The target is the antitoxin Xre/MbcA/ParS toxin-binding domain-containing protein from Galbibacter.

Target sequence: MNKELKELYLYGYKVFGDKTKFHLWLESKSSDLNGQTPASFLIKPYGIAILIGVLKKKEKNNQDIF

Starting minibinder: SLRALLDAFEAAIARERMSEPDRNIANLQREVARRVVEIPDPSEDTKVEARFLLRVFKRFVESRPQHSPVDRAFLAMADPLLAALN

This is the structural model for those sequences.
């Protein structure tokens, strides 16, 4: 059950490098989520999996800068 | 005590018939609550994560128009848990 929450935090810390920045992202409205906050997805069906997908895309974009 | 509040919350979950989405939320709430009650001397990172998640869950439950027995047990527990993390 809680494997996805663990994975979310691992990817969040990997992408942002800082737990404070990751938590700020969770509370910030996101264009990737049609103006919704990532925190609102924590209680939605498949919401955590969607957030992991967003973070994987962000990680890929960070690497593609080079 | 925090243990008694956690026990009451877990008992409410065991009694309540819940949809799969509601059960998933309750399971996340239970994991965070157990983290606070059952881990001695939690790291600062553990405390930060638990405070954040408890606040998210508290806002969610408070926004519901009706509160189930599980919701009421969670709300009774949430502020004592947050206080323990200070």
């Amino acid at each position: 059950m809680n494997k996805e929450l663990k994975e979310l935090y691992l990817y969040g810390y990997k992408v942002f490098g800082d737990k404070t920045k990751f938590h700020l992202w969770l509370e910030s409205k996101s264009s990737d989520l049609n103006g919704q906050t990532p925190a609102s997805f924590l209680i939605k069906p498949y919401g955590i999996a969607i957030l992991i997908g967003v973070l994987k895309k962000k990680e890929k974009n960070n690497q593609d800068i080079f | 005590s925090l243990r008694a509040l956690l026990d009451a919350f877990e008992a409410a979950i065991a009694r309540e018939r819940m949809s799969e989405p509601d059960r998933n939320i309750a399971n996340l709430q239970r994991e965070v609550a157990r983290r606070v009650v059952e881990i001695p001397d939690p790291s600062e990172d553990t405390k930060v994560e638990a405070r954040f998640l408890l606040r998210v869950f508290k806002r969610f439950v408070e926004s519901r128009p009706q509160h189930s027995p599980v919701d009421r047990a969670f709300l009774a527990m949430a502020d004592p848990l947050l206080a323990a993390l200070n």

Nothing here is measured: all structures and effects on binding are computed predictions.

## Trial 1: Position 49

Q: What happens when the binder changes from E to K at position 49?

A: Predicted affinity decreases, so the starting design remains the template, the design on which mutations are made. In helix 3, E49 lies against the target's Y9, hydrogen bonds to its Y13 and forms a salt bridge with its K19. Lysine may repel K19, though the mutant has no reliable modelled placement to confirm this.

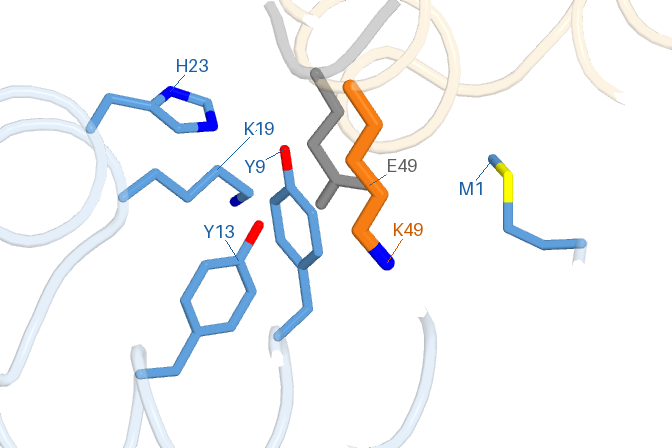
E to K at position 49, with the old side chain gray, the new one orange, and target residues including Y9, Y13 and K19 blue. Each close-up shows one of several predicted models, with close polar atoms joined by dashes; only those that persist from model to model count as bonds in the text.

## Trial 2: Position 35

Q: How does R to D at position 35, in helix 2, fare?

A: The modelled interface improves, and D35 joins the template. Arginine has no stable partner, whereas aspartate grazes the target's M1. The binder's E31 also gains contact with target M1, and its L53 with target L5. A negative charge plausibly suits the target's positive amino terminus.

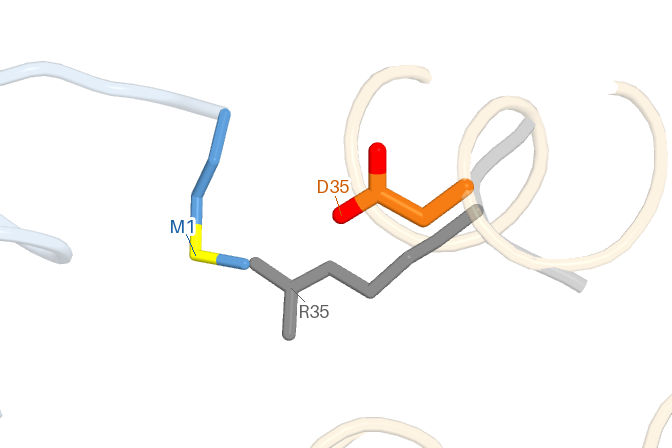
R to D at position 35, with target M1.

## Trial 3: Position 21

Q: What does P to E at position 21 do?

A: It comes out behind in the prediction and is dropped. The binder's P21, in helix 2, rests against P45 in a target loop. A long, flexible glutamate may fit there less neatly, but its binding arrangement is too uncertain to tell.

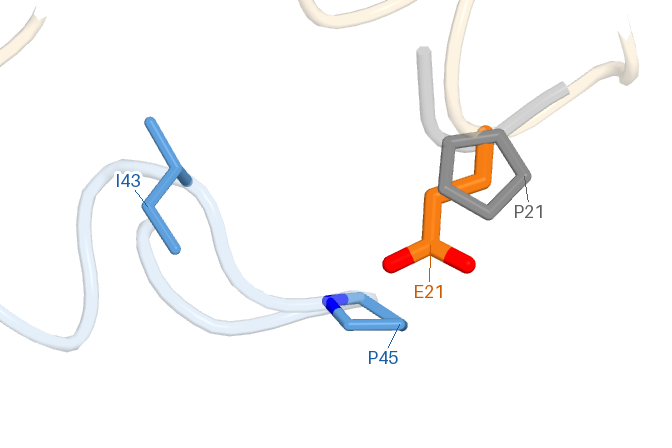
P to E at position 21, with target I43 and P45.

## Trial 4: Positions 28 and 59

Q: What about L to M at position 28 with R to T at position 59?

A: The pair is inferior by the score, and the template stands. The binder's L28 contacts target N2 and I48, while its R59 forms a salt bridge with target E27. Threonine cannot supply that charge, but the mutant complex is uncertain, and either mutation could be responsible.

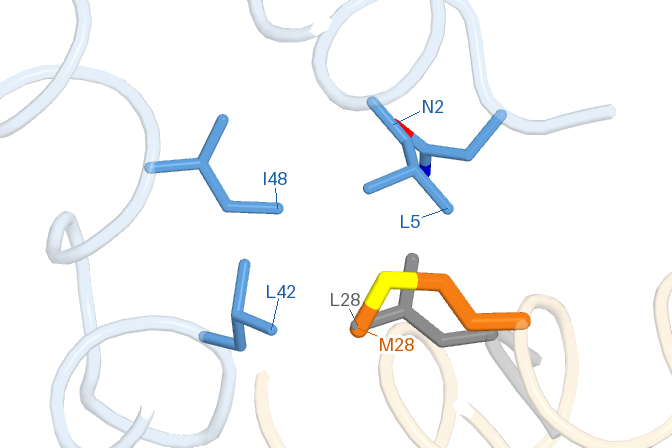
L to M at position 28, with target N2, L5, L42 and I48.

## Trial 5: Position 45

Q: How does the design respond to D to E at position 45?

A: The modelled interface deteriorates, so D45 stays. This helix 3 residue only brushes the target's K19 in the template, and glutamate offers the same charge with a longer reach. The mutant cannot be placed reliably, and the contacts leave the result unexplained.

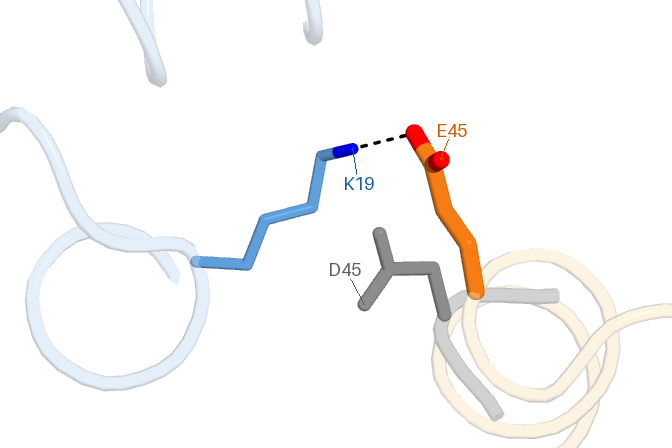
D to E at position 45, with target K19.

## Trial 6: Position 53

Q: What follows from L to V at position 53?

A: Predicted affinity decreases sharply, and the template keeps L53. From helix 3, this leucine reaches the target's L5 and Y9. Valine is also hydrophobic, but it is shorter and less comfortable in a helix. It may leave a gap, although there is no dependable structure to check.

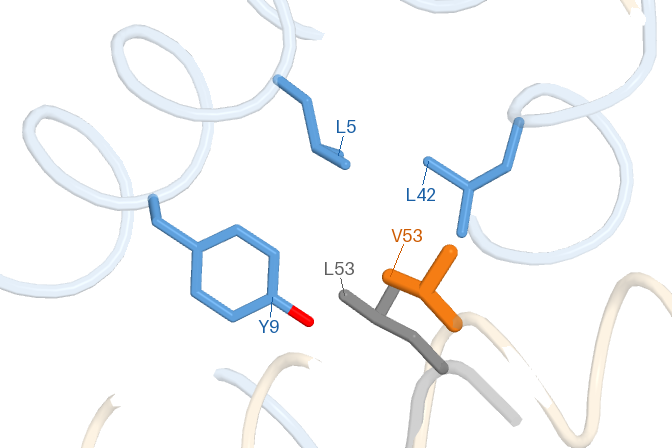
L to V at position 53, with target L5, Y9 and L42.

## Trial 7: Position 24

Q: What is the effect of N to H at position 24?

A: The design comes out far ahead in the prediction and becomes the template. The asparagine, in helix 2, has no consistent contact at this stage. Histidine hydrogen bonds to the backbone of target L42 and leans on target I43. Its ring seems to offer this loop both a polar nitrogen and a flat packing surface.

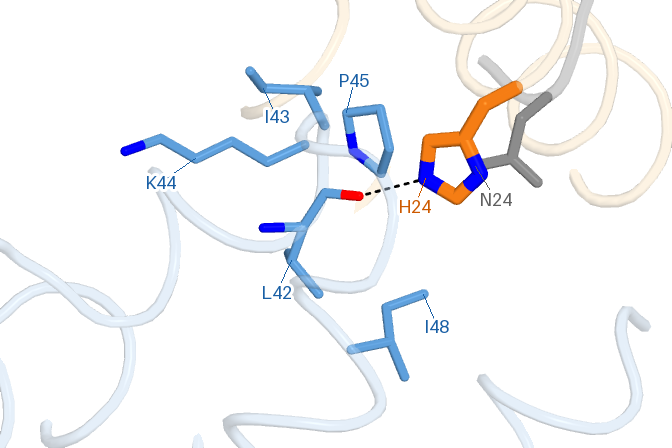
N to H at position 24, with target L42, I43, K44 and P45.

## Trial 8: Positions 28 and 35

Q: How do L to Y at position 28 and D to V at position 35 fare together?

A: The modelled interface deteriorates greatly, and neither is kept. Tyrosine retains leucine's contacts with target N2, L5 and I48 and adds a hydrogen bond to target E4. Valine, however, gives up aspartate's hydrogen bond to the target's M1 backbone. The binder's H24 also loses target L42 and I43, and its E31 loses target M1. These losses probably outweigh the new bond.

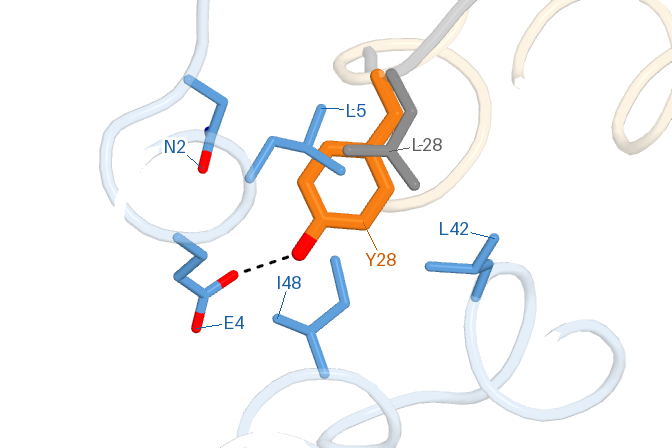
L to Y at position 28, with target N2, E4, L5 and I48.

## Trial 9: Position 24

Q: What does H to F at position 24 do?

A: It is far inferior by the score, so H24 remains. Phenylalanine only skims target L42, I43, K44 and I48, and it cannot make histidine's hydrogen bond to the L42 backbone. This suggests that an aromatic ring alone is not enough.

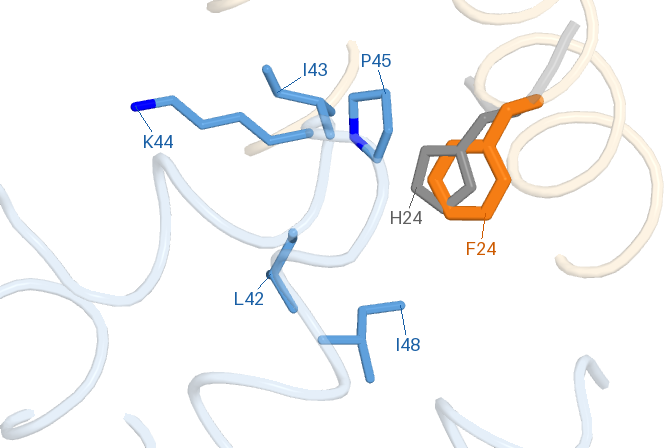
H to F at position 24, with target L42, I43, K44 and I48.

## Trial 10: Position 31

Q: What comes of E to M at position 31, in helix 2?

A: Predicted affinity decreases, leaving the template as it is. Both side chains sit against the target's M1 and N2, so the contacts give no clear reason. Making this position more hydrophobic does not appear to help.

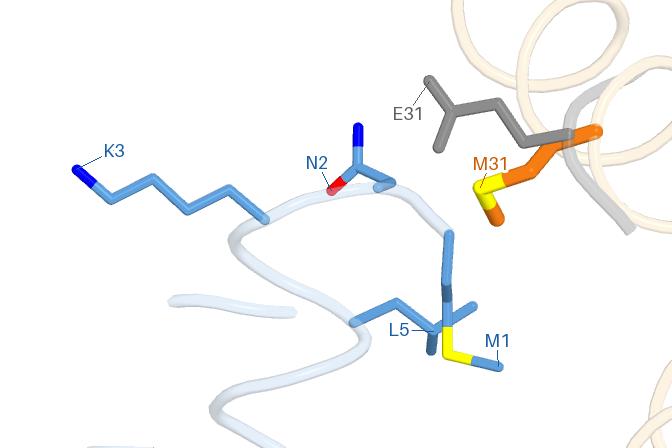
E to M at position 31, with target M1, N2, K3 and L5.

## Trial 11: Positions 49 and 59

Q: What about E to R at position 49 with R to H at position 59?

A: The pair comes out far behind in the prediction and is discarded. The binder's R49 still meets target Y9, but the salt bridges to target K19 and E27 disappear, as does the binder's H24 contact with target I43. Lost charge pairing is a likely cause, though each mutation's share is unknown.

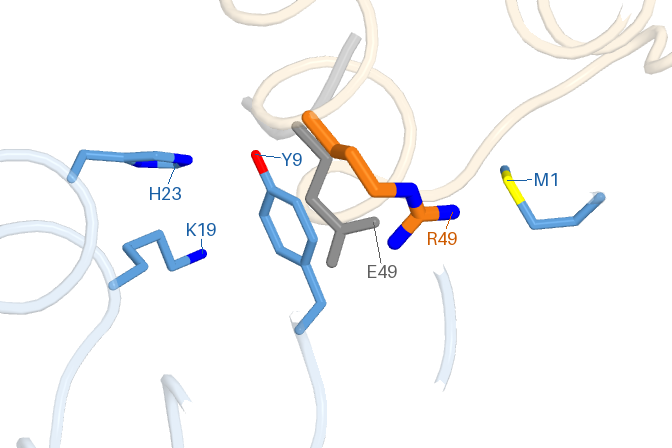
E to R at position 49, with target Y9 and K19.

## Trial 12: Position 31

Q: How does E to S at position 31 fare?

A: Serine is superior by the score and enters the template. It preserves the contacts with target M1 and N2 and adds a hydrogen bond to the N2 backbone. A short side chain with a hydroxyl may nestle more easily against the start of the target chain.

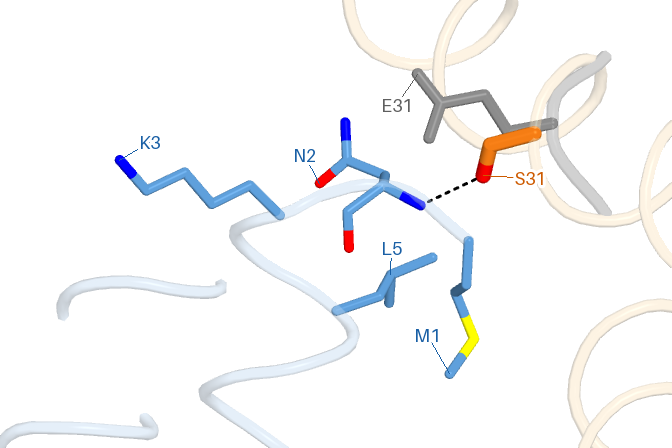
E to S at position 31, with target M1 and N2.

## Trial 13: Position 21

Q: What happens with P to D at position 21?

A: Predicted affinity is essentially unchanged, and the template keeps proline. Aspartate meets the target's P45 as proline does. The ring therefore seems dispensable, and the contrast with glutamate hints that compactness matters more than charge.

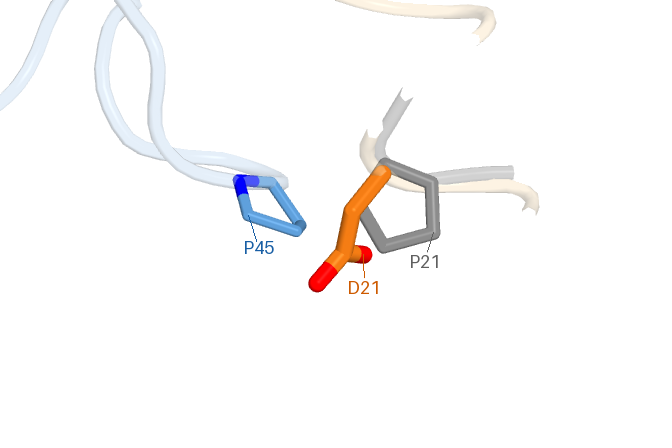
P to D at position 21, with target P45.

## Trial 14: Positions 25 and 48

Q: What do I to L at position 25 and V to S at position 48 do together?

A: Predicted affinity increases, and both mutations are carried forward. Leucine maintains isoleucine's contact with target I43, while serine trades valine's contact with target K19 for a light touch on target H23. The binder's H24 gains target K44 and P45, and its L28 leaves target N2. The binder may settle closer to the loop, but neither mutation can be credited alone.

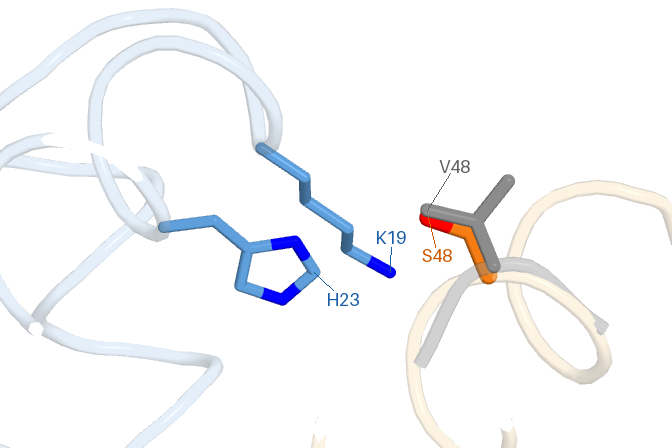
V to S at position 48, with target K19 and H23.

## Trial 15: Position 31

Q: What is the effect of S to Q at position 31?

A: The modelled interface deteriorates markedly, so serine stays. Glutamine still contacts target M1 and N2, but the binder's L53 parts from target Y9. Like glutamate and methionine, it may be too long for this spot.

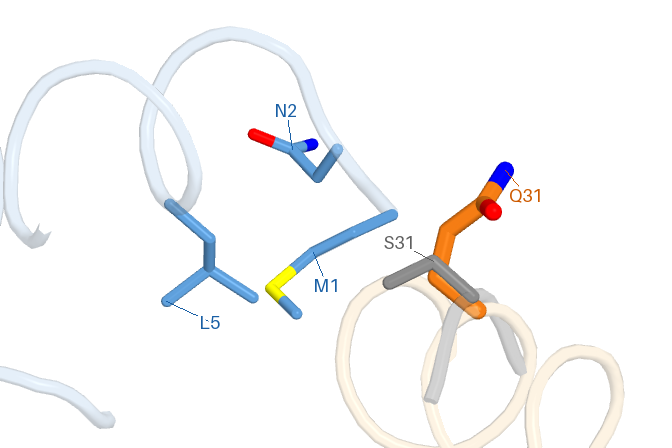
S to Q at position 31, with target M1, N2 and L5.

## Trial 16: Position 49

Q: What comes of E to H at position 49?

A: The two come out about level in the prediction, and E49 is retained. Both rest against target Y9. In this template glutamate no longer forms a salt bridge with target K19, which may explain why a mostly neutral replacement is tolerated.

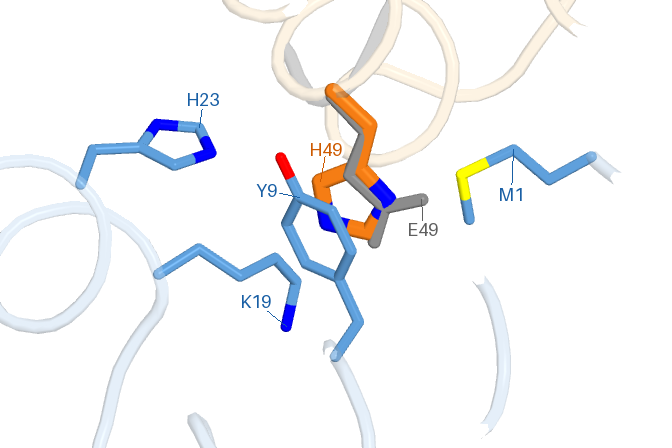
E to H at position 49, with target Y9 and K19.

## Trial 17: Positions 21 and 49

Q: How does P to L at position 21 fare with E to Y at position 49?

A: Predicted affinity decreases steeply, and neither is adopted. Leucine keeps target P45, which the binder's E20 now also meets, and tyrosine reaches target M1 as well as Y9. Yet the binder's S31, L53 and F57 lose target M1, Y9 and I43, respectively. Added bulk at either site may shift the helices.

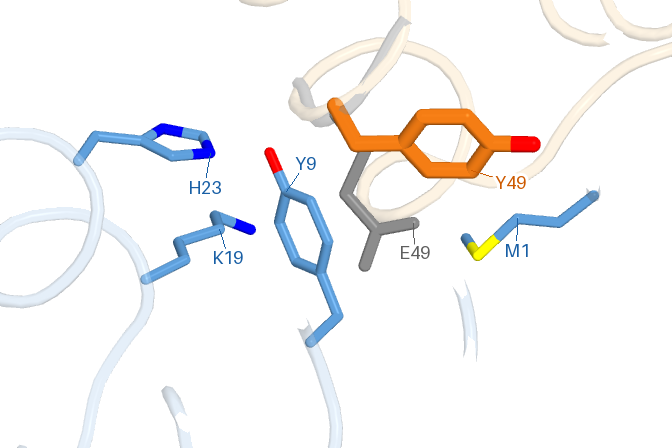
E to Y at position 49, with target M1 and Y9.

## The resulting design

The best design comes from trial 14 and is far superior to the start by the score. It carries H24, L25, S31, D35 and S48.

Final sequence: SLRALLDAFEAAIARERMSEPDRHLANLQRSVARDVVEIPDPSEDTKSEARFLLRVFKRFVESRPQHSPVDRAFLAMADPLLAALN

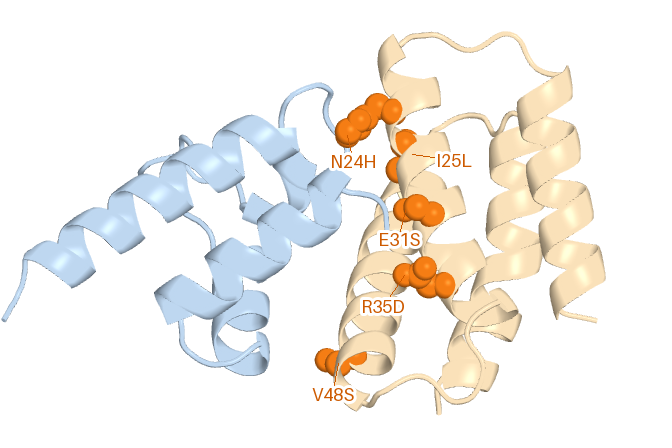
The final complex, with the target pale blue, the binder pale orange and side chains that differ from the start as orange spheres.

## What this target wants

On the binder's helix 2, the predictions favor polar side chains that can reach target backbone. In the final model, H24 hydrogen bonds to the backbone of target L42 and K44, and D35 to that of target M1. They also favor a small serine at 31, although its hydrogen bond does not persist, and a compact residue at 21.

Hydrophobic side chains supply much of the remaining modelled interface. The binder's L28 meets target L5 and I48, and its L53 meets target L5 and Y9. Its L25, F57 and F60 gather around target I43, while F52 covers target H23, L26 and E27, though the phenylalanines are never varied. The binder's D45 and R59 complement the charges of target K19 and E27.

The predictions disfavor a positive charge at 49, valine at 53, phenylalanine at 24, long side chains at 31 and glutamate at 21 or 45. Paired mutations also suggest caution with bulky residues that gain a local contact while established ones slip away.